Editing a nanobody against a bacterial thioredoxin-like protein

The surface this binder covers is made of two helices, with neighbouring loops and a little strand, on a bacterial thioredoxin-like fold domain-containing protein. Charged and hydrophobic side chains lie close together here. The binder is a nanobody of 119 residues, with three variable loops (CDR1, CDR2 and CDR3) on a supporting framework.

Target sequence: MNIKILGSGCSNCAKLEKVVREAVADLGVVVEIEKVQDVAKIMSYGVMSTPALVIDEVVKLVGKVPNRARAVEILKQALPQ

Starting nanobody: QVQLQESGGGLVQAGGSLRLSCAASGSISSFNLIGWYRQAPGKLRELVAAIFSDGGTDYADSVKGRFTISRDNAKNTVYLQMNSLKAEDTAVYYCNALRVERRRLYDYWGQGTQVTVSS

Folding the sequences together gives this model.
């Protein structure tokens, strides 16, 4: 599982990173979390706002920060069986 | 194996209250999180509320301020207090628990309890 957080250092970008790291810990998984701040690369995902959450190259969230339980659910659904 | 059994569902008038219980056959303190989901006919199952091992709680926006999740570790039971019930709350409610052990995720589900809100 590869996790990317798209955004250029806004407060919601920091909140998304925090809640995603909490959800990773809650699931007990070892993943790499990459922060993508380059605007051209962010735009290449086709997102119209930040922050955005990308898992295994699939955009999961755009322009919002989920609560901890929702973040766990999103990550859990992306885990292989 | 841990088994989860929901109880406390039933028929209630709009504006009323119910308390759901989820009894576990083992210690609930070992779960990383315990939550309530609901599923209305023809809809996907949705998260309603969760309680984490550190005591943190989260709620769906549709139930914030009306529902409260809590737990009693001595009784190995998690509760969902549902107040100010609306017709939109009608669903089968499921208890779910996640345990992480040696990097394996164990996902336990109850069989569900029906909640029907009339009027």
């Amino acid at each position: 599982m590869n996790i990317k957080i798209l955004g250029s250092g806004c407060s919601n970008c920091a909140k998304l990173e925090k809640v995603v790291r909490e959800a990773v810990a809650d699931l007990g998984v070892v993943v790499e979390i990459e922060k993508v701040q380059d605007v051209a690369k962010i735009m290449s995902y086709g997102v119209m706002s930040t922050p955005a959450l990308v898992i295994d190259e699939v955009v999961k969230l755009v322009g919002k920060v989920p609560n901890r339980a929702r973040a766990v659910e999103i990550l859990k659904q992306a885990l292989p069986q | 194996q841990v088994q989860l059994q929901e109880s406390g569902g039933g028929l209630v008038q709009a504006g009323g209250s119910l308390r759901l219980s989820c009894a576990a056959s083992g210690s609930i303190s070992s779960f990383n999180l315990i939550g309530w989901y609901r599923q209305a006919p023809g809809k996907l199952r949705e998260l309603v509320a969760a309680i984490f091992s550190d005591g943190g709680t989260d709620y769906a926006d549709s139930v914030k301020g009306r529902f409260t999740i809590s737990r009693d570790n001595a009784k190995n039971t998690v509760y969902l207090q549902m107040n100010s019930l609306k017709a939109e709350d009608t669903a089968v409610y499921y208890c779910n628990a996640l345990r992480v052990e040696r990097r394996r995720l164990y996902d336990y589900w109850g069989q569900g309890t029906q909640v029907t809100v009339s009027s």

Every structure here is computed, and every binding outcome is inferred from those models rather than measured. Residues are numbered sequentially along each chain, not by an antibody scheme. Each variant is built on the best design so far and compared with it.

1. We begin with Val100Tyr in CDR3, where the valine rests against the target's Leu27. Would this variant lose grip on the target? Yes, its predicted grip loosens greatly. The model cannot place it reliably, so there are no new contacts to read, but a large ring may not fit where the compact valine sits.

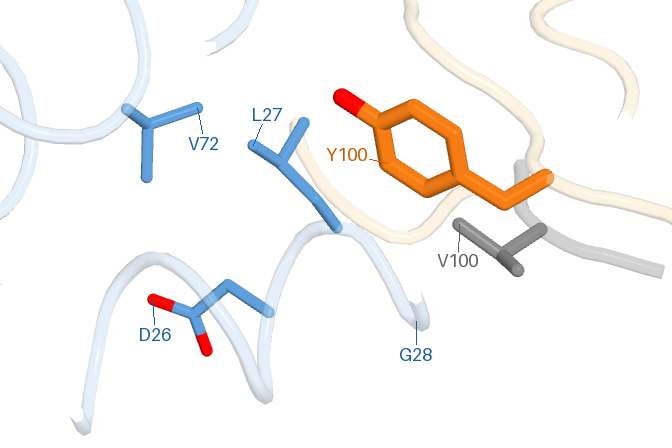
Val100Tyr near the target's Asp26, Leu27, Gly28 and Val72, with the old side chain gray, the new one orange and target residues blue. Here and below, any dashes link polar atoms that lie close in one sampled model; a bond that most other predictions lack is treated as absent in the text.

2. Asn96Val changes a CDR3 residue that just grazes the target's Lys76. Which way would binding move? Sharply downward, the prediction says, and no dependable complex emerges. Perhaps a polar amide suits the lysine's neighbourhood, or helps shape the loop, in a way valine cannot.

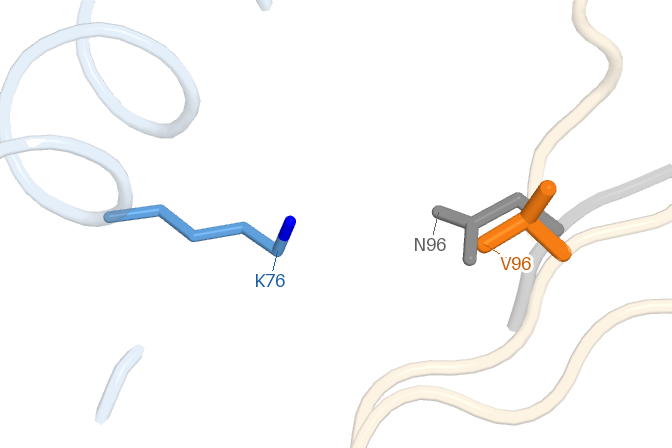
Asn96Val beside the target's Lys76.

3. Tyr59Ser removes a CDR2 ring that only brushes the target's Asn67. Is this a stronger or weaker binder? Much weaker, by prediction, with no trustworthy placement on the target. So faint a contact does not explain the loss, and the ring may instead support the nanobody's own structure.

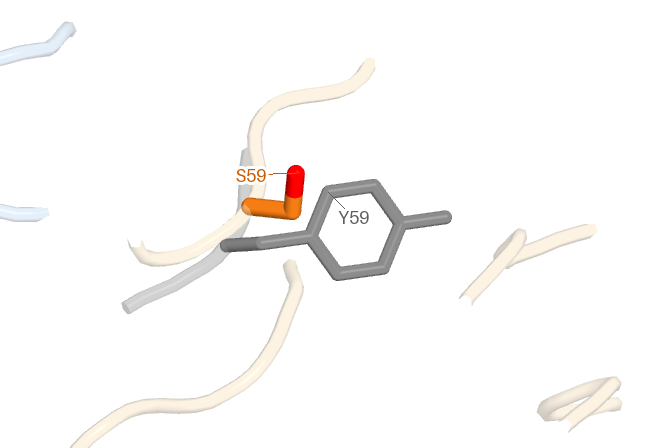
Tyr59Ser, with no target residue close enough to draw.

4. Val100Gln returns to the valine lying on the target's Leu27. What does it do to recognition of the target? Predicted recognition suffers, and the binding geometry is uncertain. A longer, polar side chain is probably a poor partner for leucine.

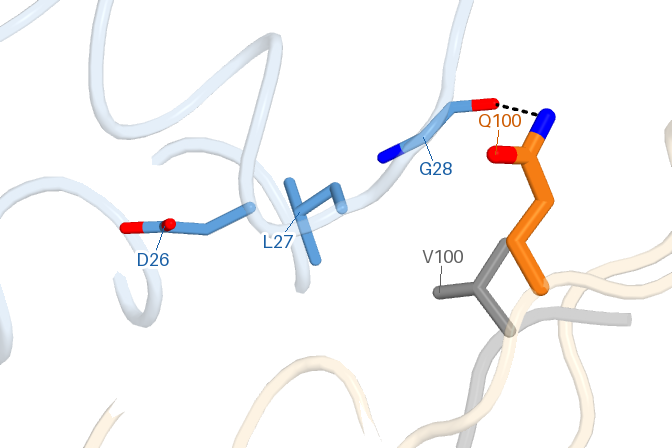
Val100Gln near the target's Asp26, Leu27 and Gly28.

5. Phe52Trp enlarges a CDR2 ring that lies against the target's Asp26, Arg68 and Ala69. Would the grip loosen? No, the modelled grip stays about the same, and phenylalanine remains. Tryptophan meets the same residues. The binder's Tyr37 and Arg45 gain contact with the target's Glu73, and its Leu47 with the target's Arg70, while the binder's Asn32, Leu33 and Asp54 lose contacts. These shifts plausibly cancel.

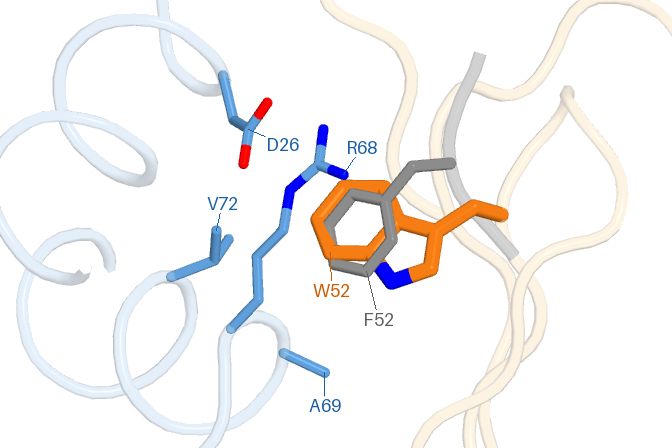
Phe52Trp among the target's Asp26, Arg68, Ala69 and Val72.

6. Suppose the design acquires Tyr59Gln, at the tyrosine that skims the target's Asn67. Where would binding go? Downward, most likely, and the model settles on no reliable arrangement. Glutamine, like serine, can form hydrogen bonds, which suggests that the ring is what is missed.

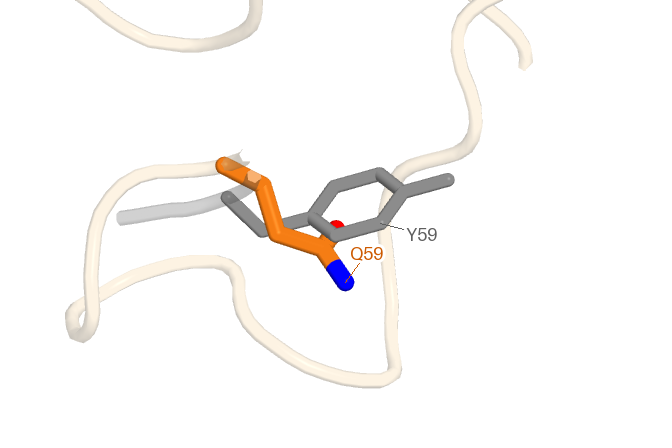
Tyr59Gln, with no target residue within drawing distance.

7. Leu98Glu puts an acid in CDR3 where leucine leans on the target's Lys76. Is the variant stronger or weaker? Far weaker in the prediction, with no credible bound structure to inspect. Opposite charges do not guarantee a salt bridge, and glutamate may give up water without reaching a geometry that repays the cost.

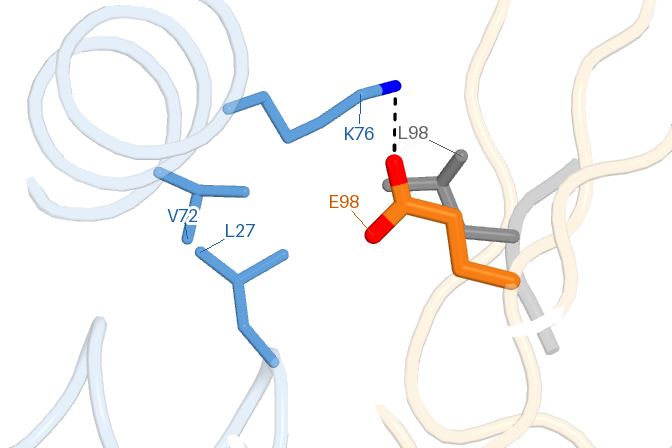
Leu98Glu near the target's Leu27, Val72 and Lys76.

8. Leu98Ser replaces that same leucine on the target's Lys76. How does recognition respond? Predicted recognition improves, and the edit is carried forward. Serine keeps the contact with Lys76 and adds a hydrogen bond, a likely source of the gain. The binder's Tyr37 and Phe52 also reach the target's Glu73 and Val72 respectively, although its Asp54 now sits near the target's like-charged Asp26.

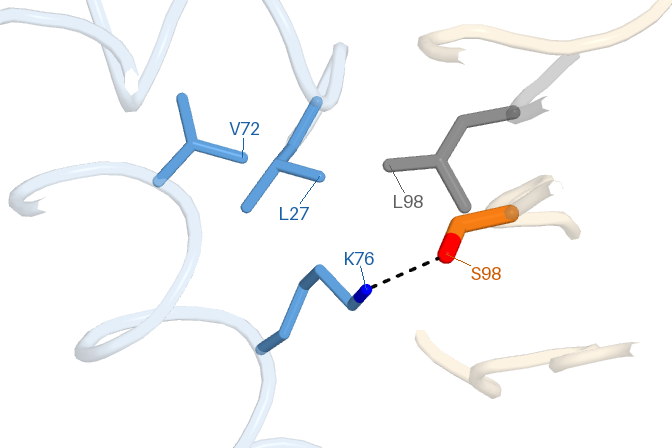
Leu98Ser near the target's Leu27, Val72 and Lys76.

9. Leu33Thr shortens a CDR1 side chain that presses on the target's Val72. Would this variant lose grip? No, its computed grip tightens, so Thr33 joins Ser98. Threonine makes only glancing contact with the target's Val72 and Lys76, which does not explain the gain. A smaller residue may let its neighbours settle more comfortably.

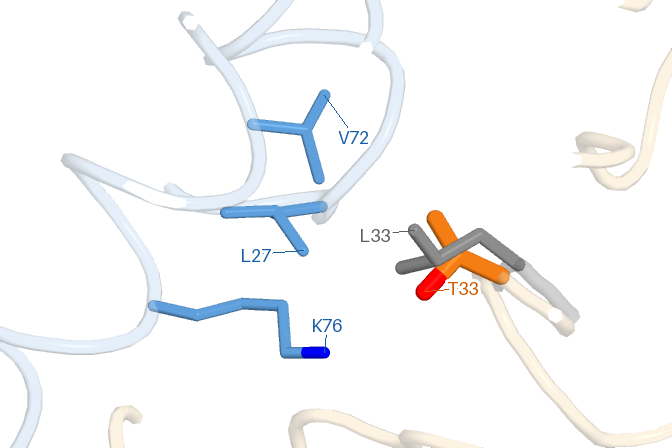
Leu33Thr facing the target's Leu27, Val72 and Lys76.

10. Now imagine Ser98Ile, replacing the serine that touches and hydrogen-bonds to the target's Lys76. In which direction would binding move? Steeply downward, according to the model, which finds no convincing placement. Isoleucine has no hydroxyl for that bond, and its branching near the backbone may crowd the site.

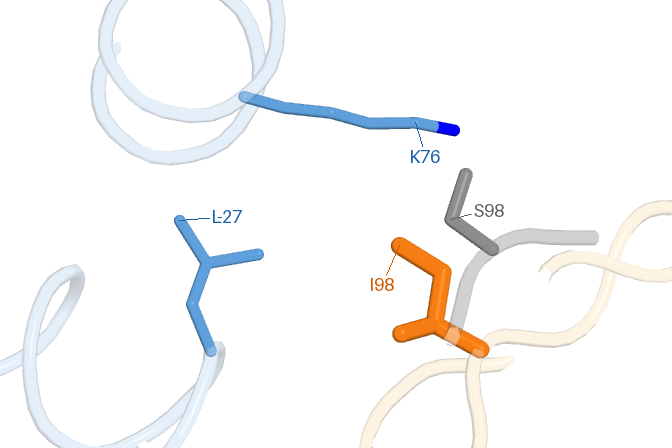
Ser98Ile near the target's Leu27 and Lys76.

11. Gly56Ile adds a side chain in CDR2 where glycine scarcely reaches the target's Arg68. Is it stronger or weaker than the best design so far? It is predicted to be much weaker. Isoleucine lies against Arg68, and the binder's Val100 reaches the target's Val29, but hydrogen bonds from the binder's Tyr37 and Asp58 to the target's Glu73 and Asn67 disappear. The added bulk may shift the whole nanobody.

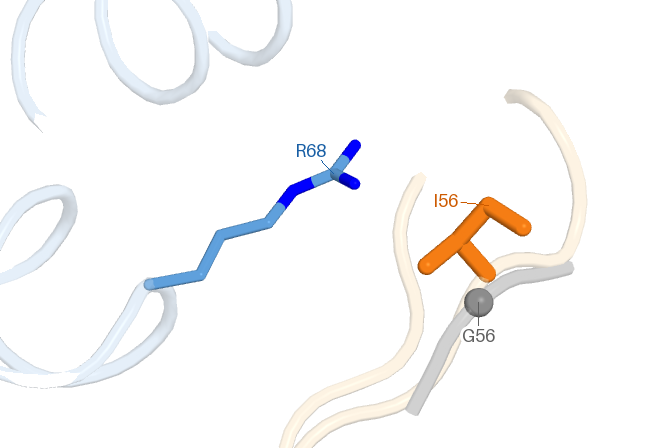
Gly56Ile beside the target's Arg68.

12. Arg103Gln alters a CDR3 residue that hydrogen-bonds to the backbone of the target's Val30. What is the effect on recognition? It improves in the model, and Gln103 is kept alongside Thr33 and Ser98. Glutamine preserves the bond and nestles against the target's Val29 and Val30, while the binder's Val100 also meets Val29. A shorter, neutral side chain probably lies more snugly on these valines.

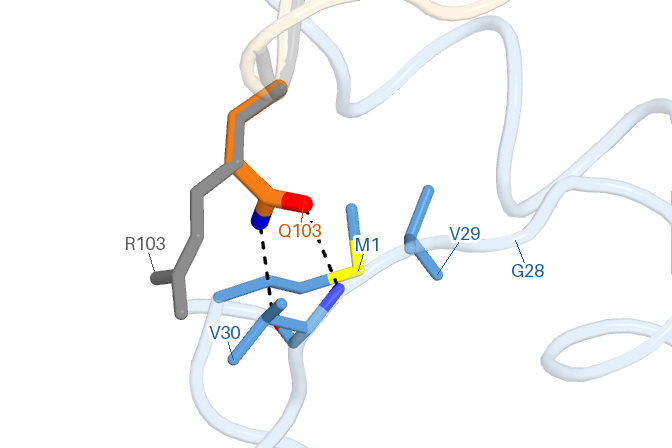
Arg103Gln near the target's Met1, Gly28, Val29 and Val30.

13. Phe52Tyr adds a hydroxyl to the ring that now covers the target's Asp26, Arg68, Ala69 and Val72. Would the hold slacken? Yes, it is expected to. Tyrosine retains only Asp26 and Arg68. The binder's Thr33 gains a hydrogen bond to the target's Lys76, but its Asp58 loses those to the target's Asn67 and Arg68 backbone. Since the larger tryptophan is tolerated in the starting design, the hydroxyl seems a likelier cause than size.

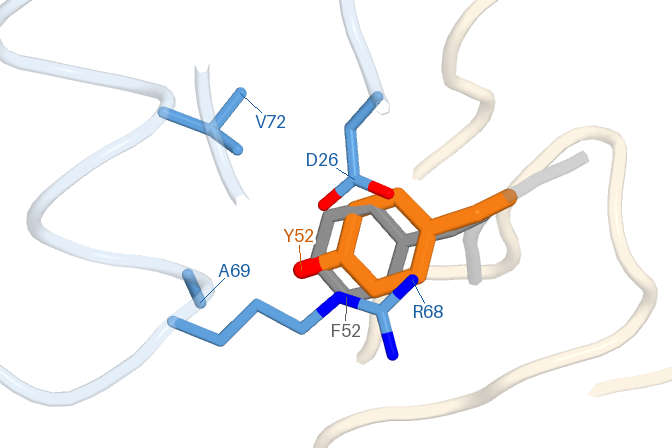
Phe52Tyr among the target's Asp26, Arg68, Ala69 and Val72.

14. Tyr59Phe takes the hydroxyl off the tyrosine that lightly touches the target's Asn67. Where would binding move? Probably nowhere, as the prediction is about level, and tyrosine stays. Phenylalanine hydrogen-bonds to Asn67 through its own backbone. Set beside serine and glutamine, it suggests that the ring matters and the hydroxyl is dispensable.

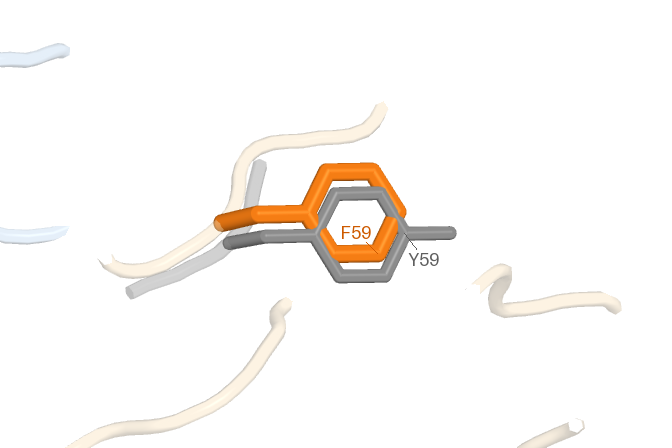
Tyr59Phe, with no target residue near enough to show.

15. Asp54Tyr replaces a CDR2 acid that forms a salt bridge with the target's Arg68 but lies close to its negative Asp26. Does that make a stronger or weaker binder? A far weaker one, as modelled. Tyrosine hardly reaches either residue, and the binder's Asn32, Asp58 and Gln103 lose contacts too. The salt bridge appears to outweigh the nearby repulsion, though the ring's bulk may also contribute.

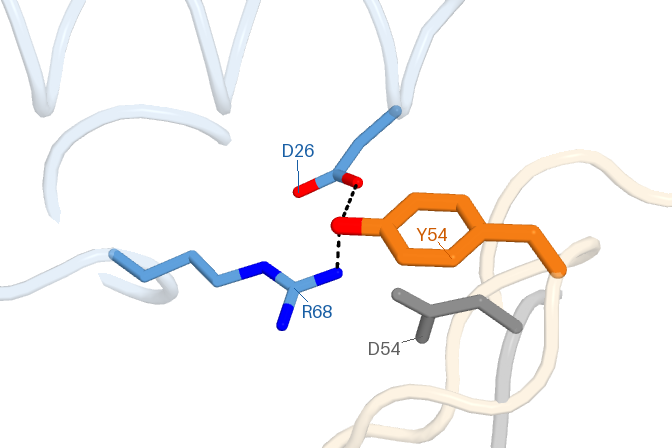
Asp54Tyr near the target's Asp26 and Arg68.

16. Consider Asp58Tyr in CDR2. The aspartate touches the target's Asn67 and Ala69, and hydrogen-bonds to Asn67 and the backbone of Arg68 and Ala69. What happens to recognition? Computed recognition suffers. Tyrosine merely rests on Ala69, and the binder's Tyr37, Leu47 and Asn96 lose contacts. A small carboxylate suits the exposed backbone amides at the start of a helix, a role tyrosine probably cannot fill.

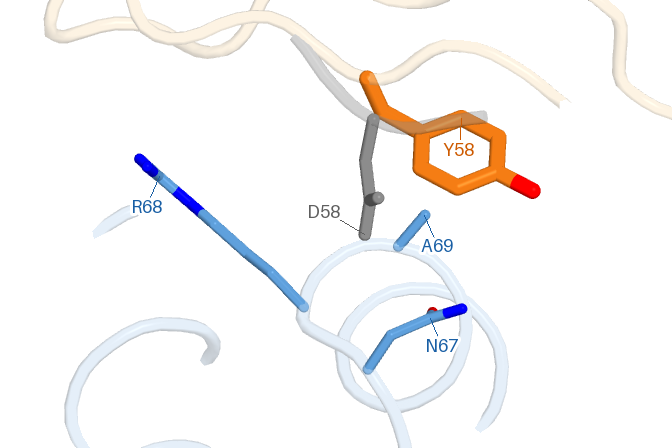
Asp58Tyr beside the target's Asn67, Arg68 and Ala69.

17. Gly56His revisits the glycine at the fringe of the target's Arg68. Would the variant lose grip? Yes, the predicted grip loosens. Histidine leans on Arg68, but the binder's Asp58 again loses its hydrogen bond to the target's Asn67. With two unlike side chains sharing this effect, the loop may need glycine's small size or backbone freedom.

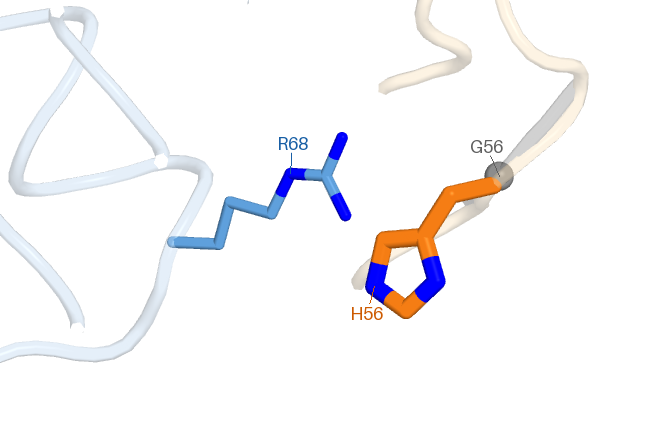
Gly56His beside the target's Arg68.

18. Suppose we make Val100Arg, where valine now sits against the target's Leu27, Val29 and Leu79. Which way would binding go? A long way down, by prediction. Arginine contacts the target's Gly28 and Val29 and leaves both leucines. The binder's Leu105 picks up Leu27, but its Tyr37 loses a hydrogen bond to the target's Glu73 and its Ser98 loses packing against the target's Lys76. As with tyrosine and glutamine, a larger, more polar residue seems ill suited to this patch.

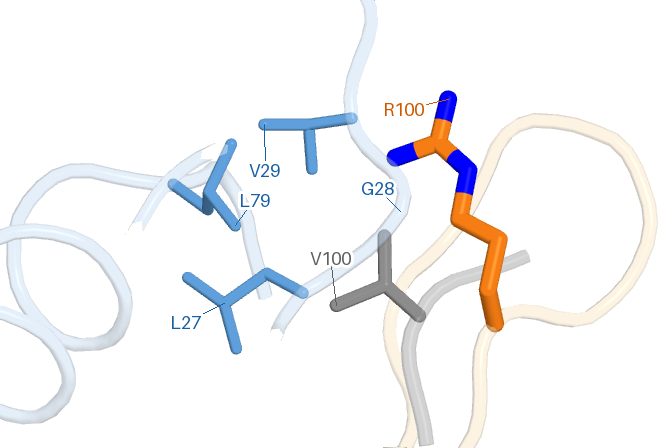
Val100Arg near the target's Leu27, Gly28, Val29 and Leu79.

19. Arg104Lys changes a CDR3 residue that hydrogen-bonds to the backbone of the target's Gln81. Is this variant stronger or weaker? Neither, since it is predicted to be about on par, and arginine stays. Lysine rests against Gln81 without that bond, which suggests the bond is not essential.

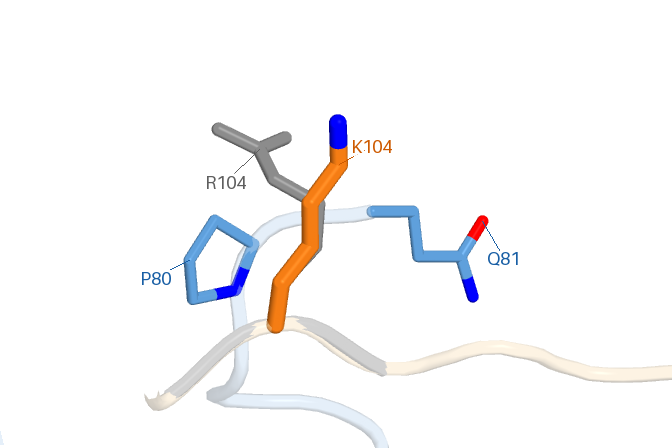
Arg104Lys near the target's Pro80 and Gln81.

The best design overall carries Leu33Thr/Leu98Ser/Arg103Gln. It is predicted to bind far better than the starting nanobody, and its interface is modelled with confidence.

Final sequence: QVQLQESGGGLVQAGGSLRLSCAASGSISSFNTIGWYRQAPGKLRELVAAIFSDGGTDYADSVKGRFTISRDNAKNTVYLQMNSLKAEDTAVYYCNASRVERQRLYDYWGQGTQVTVSS

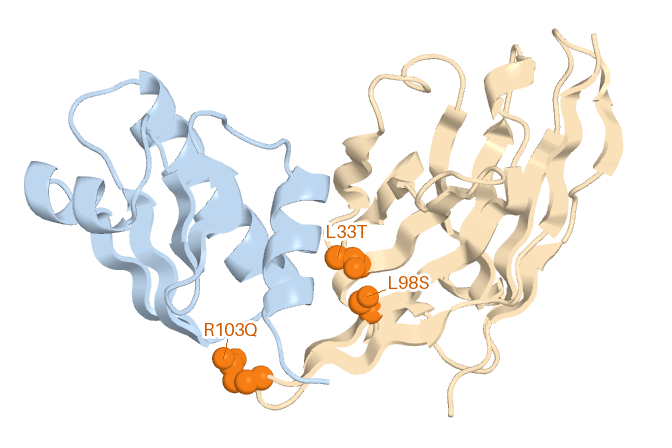
The whole final complex, with the target pale blue, the binder pale orange and the side chains of Leu33Thr/Leu98Ser/Arg103Gln as orange spheres.

So what does this target want from a binder? Around its Lys76, the predictions favor short polar partners, with hydrogen bonds from the binder's Asn96 and Ser98 and a salt bridge from its Asp107. Nearby, they prefer threonine to leucine at binder position 33. They favor a compact, hydrophobic Val100 on the target's Leu27, Val29 and Leu79, and a neutral Gln103 along its Val29 and Val30.

Around the target's Asn67, Arg68 and Ala69, the predictions favor aspartates at binder positions 54 and 58, phenylalanine or tryptophan at 52, glycine at 56 and an aromatic ring at 59. The binder's Asn32, Tyr37, Leu47 and Leu105 also carry the modelled interface, although, like Asp107, they are untested by edits. What the predictions discourage is bulk at 56, tyrosine at 52, 54 or 58, loss of the ring at 59, valine at 96, glutamate or isoleucine at 98, and larger, more polar residues at 100.